The target is the factor H binding protein-like C-terminal domain-containing protein of Cardiobacterium hominis, and the binder is a nanobody.

Target sequence: MRDTVKIRSYNGFYSGAYIQKTTKGVSLNMAYGVEPLTADNMPTRGKATYTGVAFNNEEKGTLAYDVDFGKKEGQGKIEGLSQYGTITLQPAKFDQYNEADYVFAEVNGIANGKFGTAQYDARLWGPSAAEISGKVKYPNSEGLAVFQGSRGAISE

Starting nanobody: QVQLVESGGGSVQAGGSLRLSCAASGRTYILPIMAWFRQAPGKERENVAVIILFNDSTYYAESVKGRFTISRDNAKNTVYLQMNSLKPEDTAVYYCAAAVNVESDITRPSAMEYWGQGTQVTVSS

Structure prediction before any mutation:
């Protein structure tokens, strides 16, 4: 008898996130993208909110993540994961760097929730930074949520 | 809207080989999961193989392990099923399937959002 493969996966046009669980109880997870940024299409000013889904093996909630492109800062929250309560994604700076022929905008920051402090990371994807994907990881237990979202309008 | 087109079906004698292809077109966004299913006359549609395209993890039905291989072309939205050591009981219509958003066991037909039209594989004694 083969392993049953159960997946939660939510994907946009340029990015996605998944959690995979086998019958042996092993969980795998990833937040990823398939269409990177270029320097020419990265917004350099204005603000926007990314909205989308955040989920773990058991629950699906929502992501709201605010980005200030001028300051290269992001912060947000995850709601609807009742085990964790509201997860606050603390303000953090984006790093922009090259990898192979592509440009990445990546943030690493601190998240806080009902059970204490976690780390989060996220990357922006697609034309004009259209999408975000990332994850929250608690130390010592592999407790986590993954998220994917799409950008709203950029406003000054 | 994703469109899946299978090719490579046909007739072959037992012990022979065939290679099926599935090309995805139309909306070319992320297709994180692609799979092959088959349906023999009078039977329920069953999973043959699954590939998770982002990390190339593969899963096979027990009846085809060691004989069939699912793979992909990194440069195209194309997935293959290499079928070796074919047996008469492999005779079926083979379907390509894909999913963008999933919340279930990916070996079940109900997990798939998009389906091809099917291609006949006939294995004679």
């Amino acid at each position: 008898m083969r392993d049953t493969v159960k997946i939660r996966s939510y994907n946009g046009f340029y990015s996605g996130a998944y959690i995979q669980k086998t019958t042996k109880g092993v969980s795998l997870n990833m937040a990823y993208g398939v269409e990177p940024l270029t320097a020419d299409n990265m917004p350099t000013r204005g603000k926007a909110t990314y909205t989308g889904v955040a989920f773990n093996n058991e629950e699906k909630g929502t992501l709201a993540y605010d980005v200030d492109f001028g300051k290269k800062e992001g912060q947000g929250k995850i709601e609807g994961l009742s085990q964790y309560g509201t997860i606050t994604l603390q303000p953090a700076k984006f790093d922009q760097y090259n990898e192979a022929d592509y440009v990445f905008a990546e943030v690493n920051g601190i998240a806080n929730g009902k059970f204490g402090t976690a780390q989060y990371d996220a990357r922006l994807w697609g034309p004009s930074a259209a999408e975000i994907s990332g994850k929250v990881k608690y130390p010592n237990s592999e407790g986590l949520a993954v998220f994917q979202g799409s950008r709203g309008a950029i406003s000054e | 809207q994703v469109q899946l087109v299978e090719s490579g079906g046909g007739s072959v004698q037992a012990g022979g080989s065939l290679r099926l292809s599935c090309a995805a077109s139309g909306r070319t966004y992320i297709l994180p999961i692609m799979a092959w299913f088959r349906q023999a006359p009078g039977k329920e549609r069953e999973n043959v193989a699954v590939i998770i395209l982002f990390n190339d993890s593969t899963y096979y039905a027990e009846s085809v392990k060691g004989r069939f291989t699912i793979s992909r072309d990194n440069a195209k939205n194309t997935v293959y099923l290499q079928m070796n050591s074919l047996k008469p009981e492999d005779t079926a219509v083979y379907y390509c399937a894909a999913a963008v958003n999933v919340e279930s066991d990916i070996t079940r037909p109900s997990a798939m959002e998009y389906w091809g039209q099917g291609t006949q594989v006939t294995v004679s004694s």

The site centers on a target strand running from K6 to N11, the loop after it that carries F13, and neighboring strands. The nanobody's CDR3 pairs with that first strand, CDR1 covers the loop, and CDR2 reaches target I7, Q20 and Y32. Numbering is sequential along each chain, with no antibody scheme.

Every structure and outcome here is computed, not measured. Each step makes swaps in the current lead, the best nanobody so far, and is compared with it.

Q: True or false: D105→G is predicted to favor binding.

A: False; it is predicted to disfavor it. D105 rests against target T4, and the variant has no reliable pose. Glycine may loosen this stretch of CDR3. The starting design stays the lead.

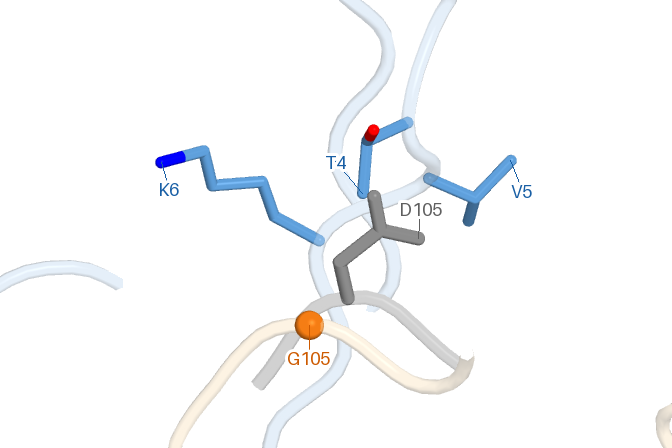
D105→G near target T4, V5 and K6, with the old side chain gray, the new one orange and target residues blue. Each close-up shows one of several predicted models, with close polar atoms joined by dashes; the text follows the consensus of the predictions, so the two can differ.

Q: Is P32→H + I52→V + S104→E predicted to bind more strongly?

A: No, much more weakly. In the lead, P32 touches target N11, while I52 and the S104 backbone both engage target I7. The variant can't be placed with confidence, and no single swap can be blamed.

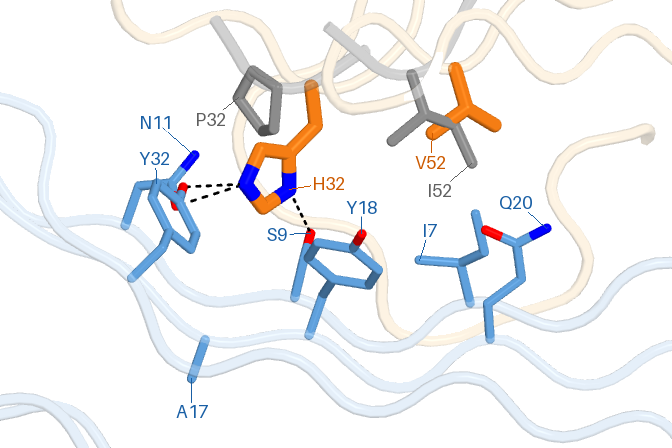
P32→H and I52→V around target I7, N11 and Y32.

Q: Is V100→L + N101→F + D105→E a stronger binder, a weaker one or unchanged in the model?

A: A much weaker predicted binder, with no dependable pose. V100 and N101 both hydrogen-bond to target N11, and N101 also leans on target Y10. Phenylalanine lacks asparagine's polar amide, which may contribute to the loss.

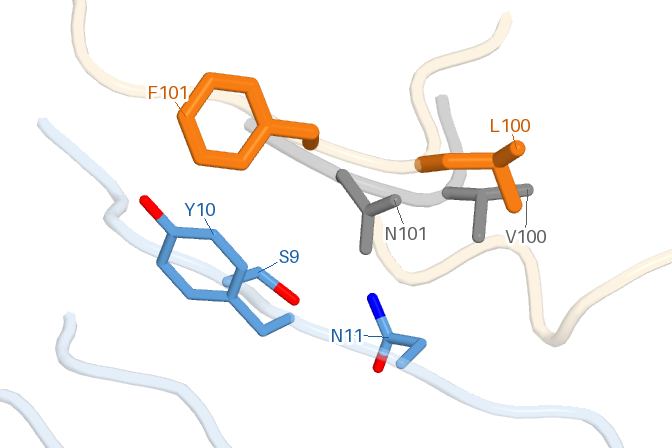
N101→F and V100→L beside target S9, Y10 and N11.

Q: How does I30→V + Y59→G + T107→W change predicted affinity?

A: It probably lowers it, and the pose becomes uncertain. I30 nestles among target N11, F13, Y14, S15, Y32 and V34. Y59 meets target V5 and Q20, and T107 touches target R2. Shrinking the first two plausibly gives up packing.

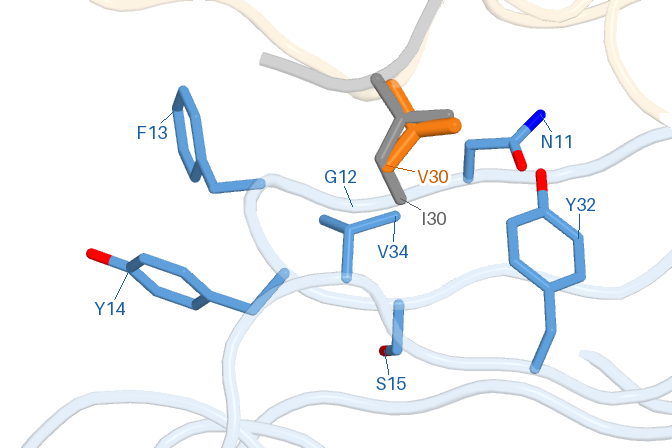
I30→V among target F13, Y14, Y32 and V34.

Q: Does R27→V + I52→L + N101→G weaken predicted binding?

A: Yes, greatly. These positions originally lie against target F13, I7 and Y10, respectively, so all three CDRs are disturbed at once. No convincing pose emerges to show which matters most.

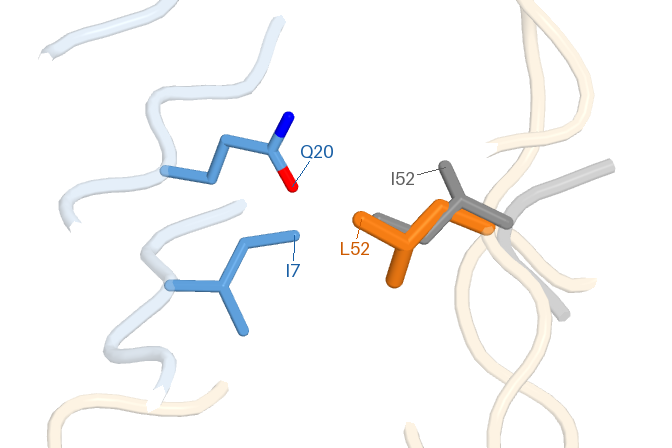
I52→L near target I7 and Q20.

Q: True or false: F54→R + E103→R + D105→G would favor binding in the model.

A: False; it is predicted to disfavor it heavily, leaving no trustworthy pose. F54 sits against target Y32, and E103 forms salt bridges with target R8 and K60. Arginine at 103 would face like charges, a likely cost, though D105→G already hurts alone.

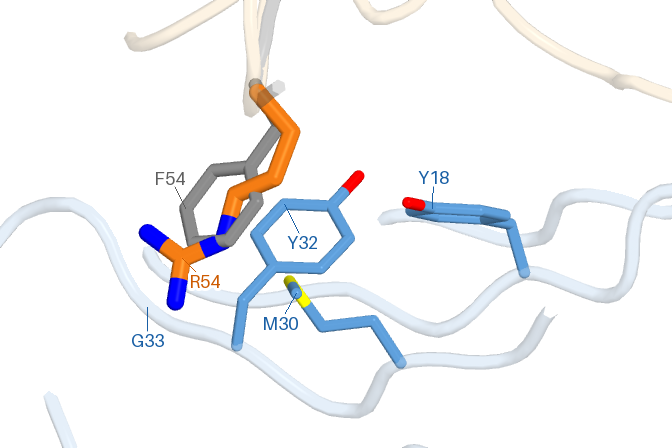
F54→R near target Y18 and Y32, overlaid on the lead's pose.

Q: Is D105→P predicted to bind more strongly?

A: No, more weakly, again without a settled pose. Proline and glycine both remove the side chain that meets target T4, and both alter backbone preferences. Either effect could upset the neighboring strand pairing.

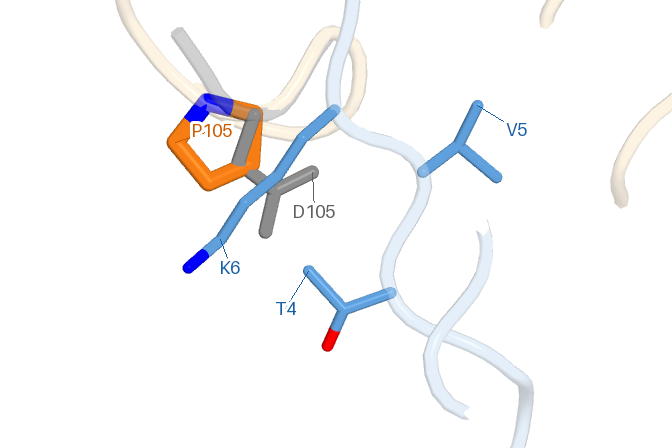
D105→P beside target T4, V5 and K6, overlaid on the lead's pose.

Q: Which bin does the prediction give I106→T: stronger, weaker or no change?

A: Weaker. I106 packs against target V5 and I7 and shares a backbone hydrogen bond with V5. Threonine keeps only the I7 contact, suggesting it is too small and polar for this greasy patch. Elsewhere, V100 gains packing with target N11, while I30 loses target Y32.

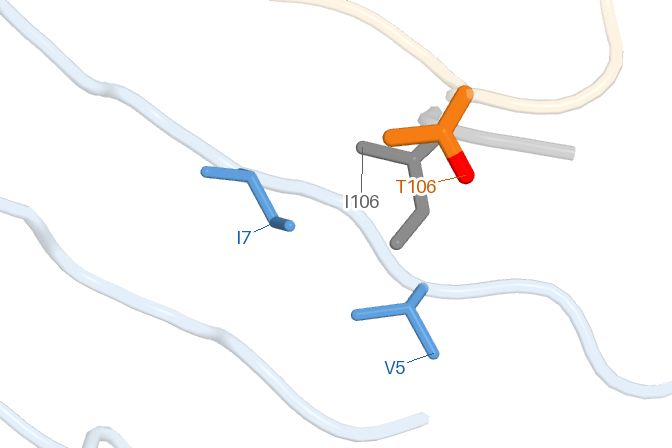
I106→T next to target V5 and I7.

Q: What does Y59→L + S104→Y + D105→I do to predicted affinity?

A: It probably lowers it. Leucine cannot make Y59's hydrogen bond to target Q20, and the other swaps add bulk where CDR3 runs past target I7 and T4. With no reliable pose, their effects can't be separated.

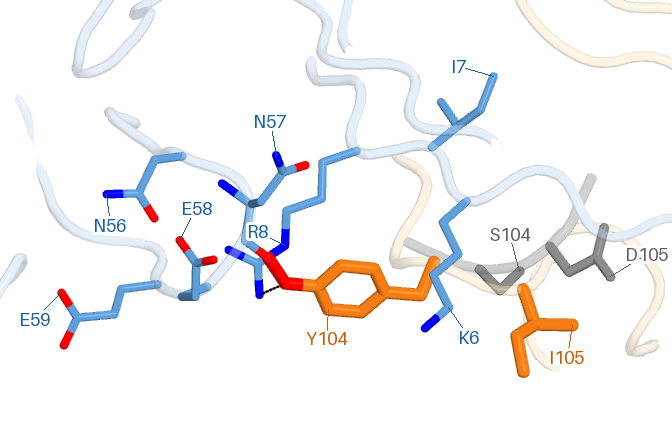
S104→Y and D105→I near target K6, R8 and N57.

Q: Does P32→K + I33→L + F54→S weaken predicted binding?

A: Yes, by a wide margin, and the pose is unresolved. The original residues touch target N11, I7 and Y32, respectively. Losing the ring at 54 and fitting a long, charged chain at 32 could both be costly.

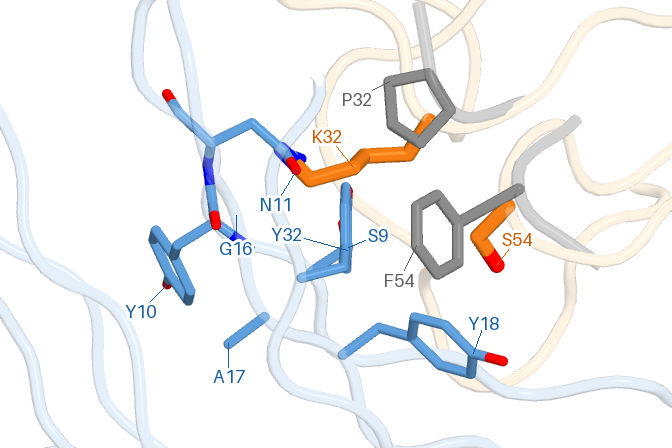
F54→S and P32→K near target N11, Y18 and Y32, overlaid on the lead's pose.

Q: True or false: P32→Y is expected to favor binding.

A: False; it is expected to disfavor it, and no firm pose is found. Proline fits against target N11, and tyrosine may be too large there. Crowding would also fit the earlier histidine and lysine variants.

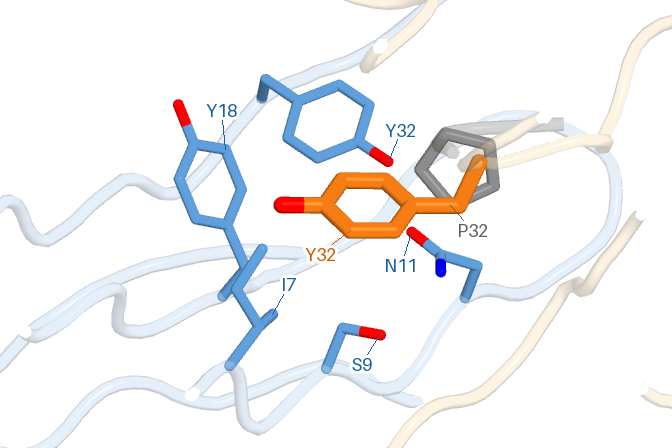
P32→Y near target S9, N11 and Y18.

Q: Is N101→I + E103→P + D105→E predicted to bind more strongly?

A: No, far more weakly, with no credible pose. The swaps remove the amide by target N11 and the acid that engages target R8, Y10 and K60. Proline may also distort the CDR3 strand. The starting design still leads.

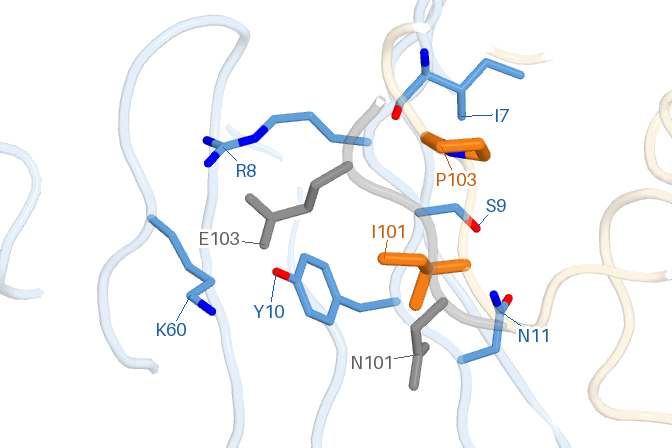
N101→I and E103→P along target R8, Y10, N11 and K60, overlaid on the lead's pose.

Q: Where does the model sort Y29→P + P32→A + R108→L: stronger, weaker or unchanged?

A: A much stronger predicted binder. P29 keeps tyrosine's contact with target F13 and adds target G12. A32 only grazes target S9 and N11, and position 108 makes no lasting contact before or after. I30 gains a backbone hydrogen bond to target N11, so CDR1 may be seating better, though no swap is isolated. All three enter the current lead.

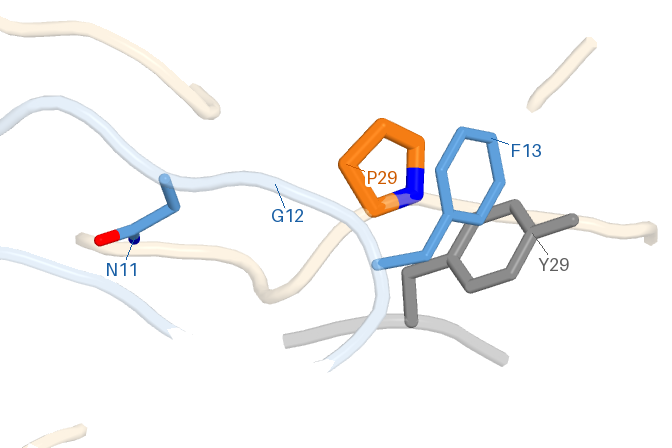
Y29→P beside target N11, G12 and F13.

Q: How does S104→W change predicted affinity?

A: It probably raises it. In the current lead, serine only brushes target V5, K6 and I7. Tryptophan spreads across target K6, I7, R8, I19, K21 and N57, with a backbone hydrogen bond to I7. Its broad ring likely suits the long hydrocarbon stems of lysine and arginine.

E103 also gains packing with target R8. F54 and D105 lose their contacts with target Y32 and T4, and I106 loses its hydrogen bond to target V5. W104 is carried forward.

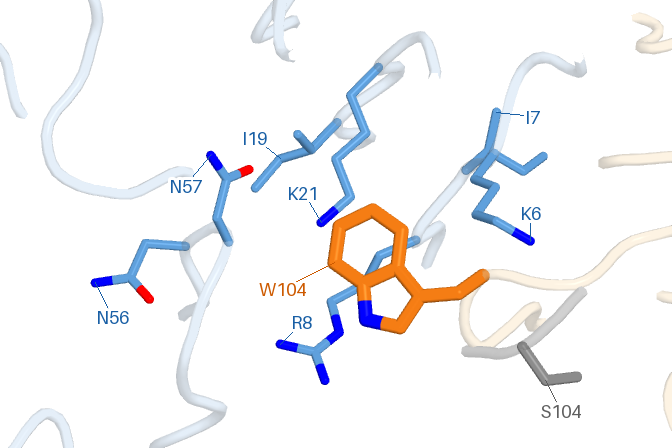
S104→W among target K6, R8, I19, K21 and N57.

Q: Does P29→Y + I52→N + S57→R weaken predicted binding?

A: Yes, sharply. Y29 still contacts target G12 and F13, and N52 keeps target I7 while adding a hydrogen bond to target Q20. Position 57 goes from skimming target Q20 to skimming target D3. I30 and F54 regain target Y32, but F54 loses target I7, and R27 loses a hydrogen bond to target Y14.

These exchanges don't readily explain so large a drop, though losing proline's rigidity or putting a polar residue against target I7 could contribute. The lead is unchanged.

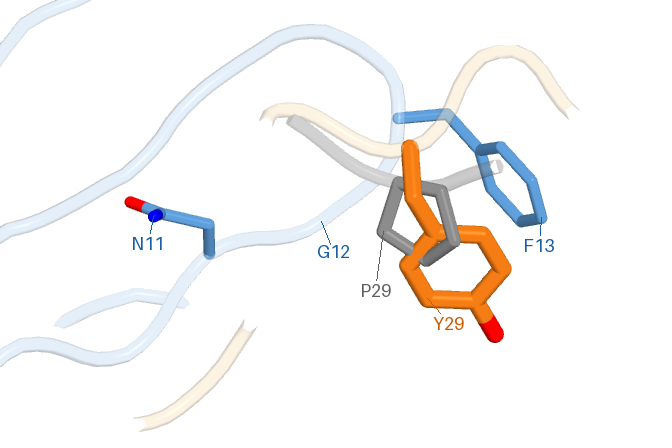
P29→Y beside target N11, G12 and F13.

Q: True or false: T28→I + L53→T + V100→Q is predicted to favor binding.

A: True. Q100 keeps valine's packing and backbone hydrogen bond with target N11, and its amide adds a bond to that residue's backbone. Position 28 still only grazes target F13, and 53 still makes no consistent contact. I30 regains target Y32 but loses its hydrogen bond to target N11, while V102 gains packing with target S9. Glutamine is a plausible contributor, but is never tested alone. All three swaps are kept.

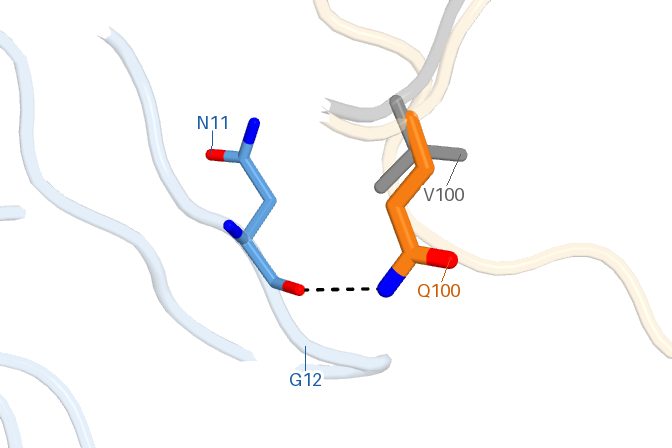
V100→Q beside target N11 and G12.

That design is the overall best, with a confidently modelled interface and far stronger predicted binding than the start. It carries T28→I + Y29→P + P32→A + L53→T + V100→Q + S104→W + R108→L.

Final nanobody: QVQLVESGGGSVQAGGSLRLSCAASGRIPILAIMAWFRQAPGKERENVAVIITFNDSTYYAESVKGRFTISRDNAKNTVYLQMNSLKPEDTAVYYCAAAQNVEWDITLPSAMEYWGQGTQVTVSS

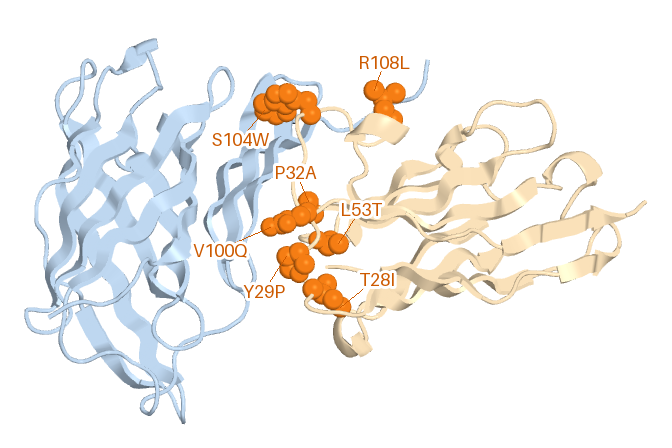
The final complex, with the target pale blue, the nanobody pale orange and side chains that differ from the start as orange spheres.

For this target, the predictions favor a CDR3 that pairs with the exposed strand through the backbones of V102 and W104. Tryptophan at 104 is the only swap shown to help by itself. The best design also has amides at 100 and 101 for target N11, and an acid at 103 for target R8 and Y10.

Around that core, the favored arrangement puts R27 and P29 against target F13, I30 between that loop and target Y32 and V34, and a small residue at 32. In CDR2, I52 and F54 cover target I7, N55 hydrogen-bonds to target Q20, and Y59 rests on target V5. Support for most of these comes from contacts and combined swaps.

The predictions most directly disfavor tyrosine at 32, glycine or proline at 105, and threonine at 106, each tested on the starting design. More tentatively, they argue against removing the amide at 101, the acid at 103 or the hydrophobic side chains at 52 and 54.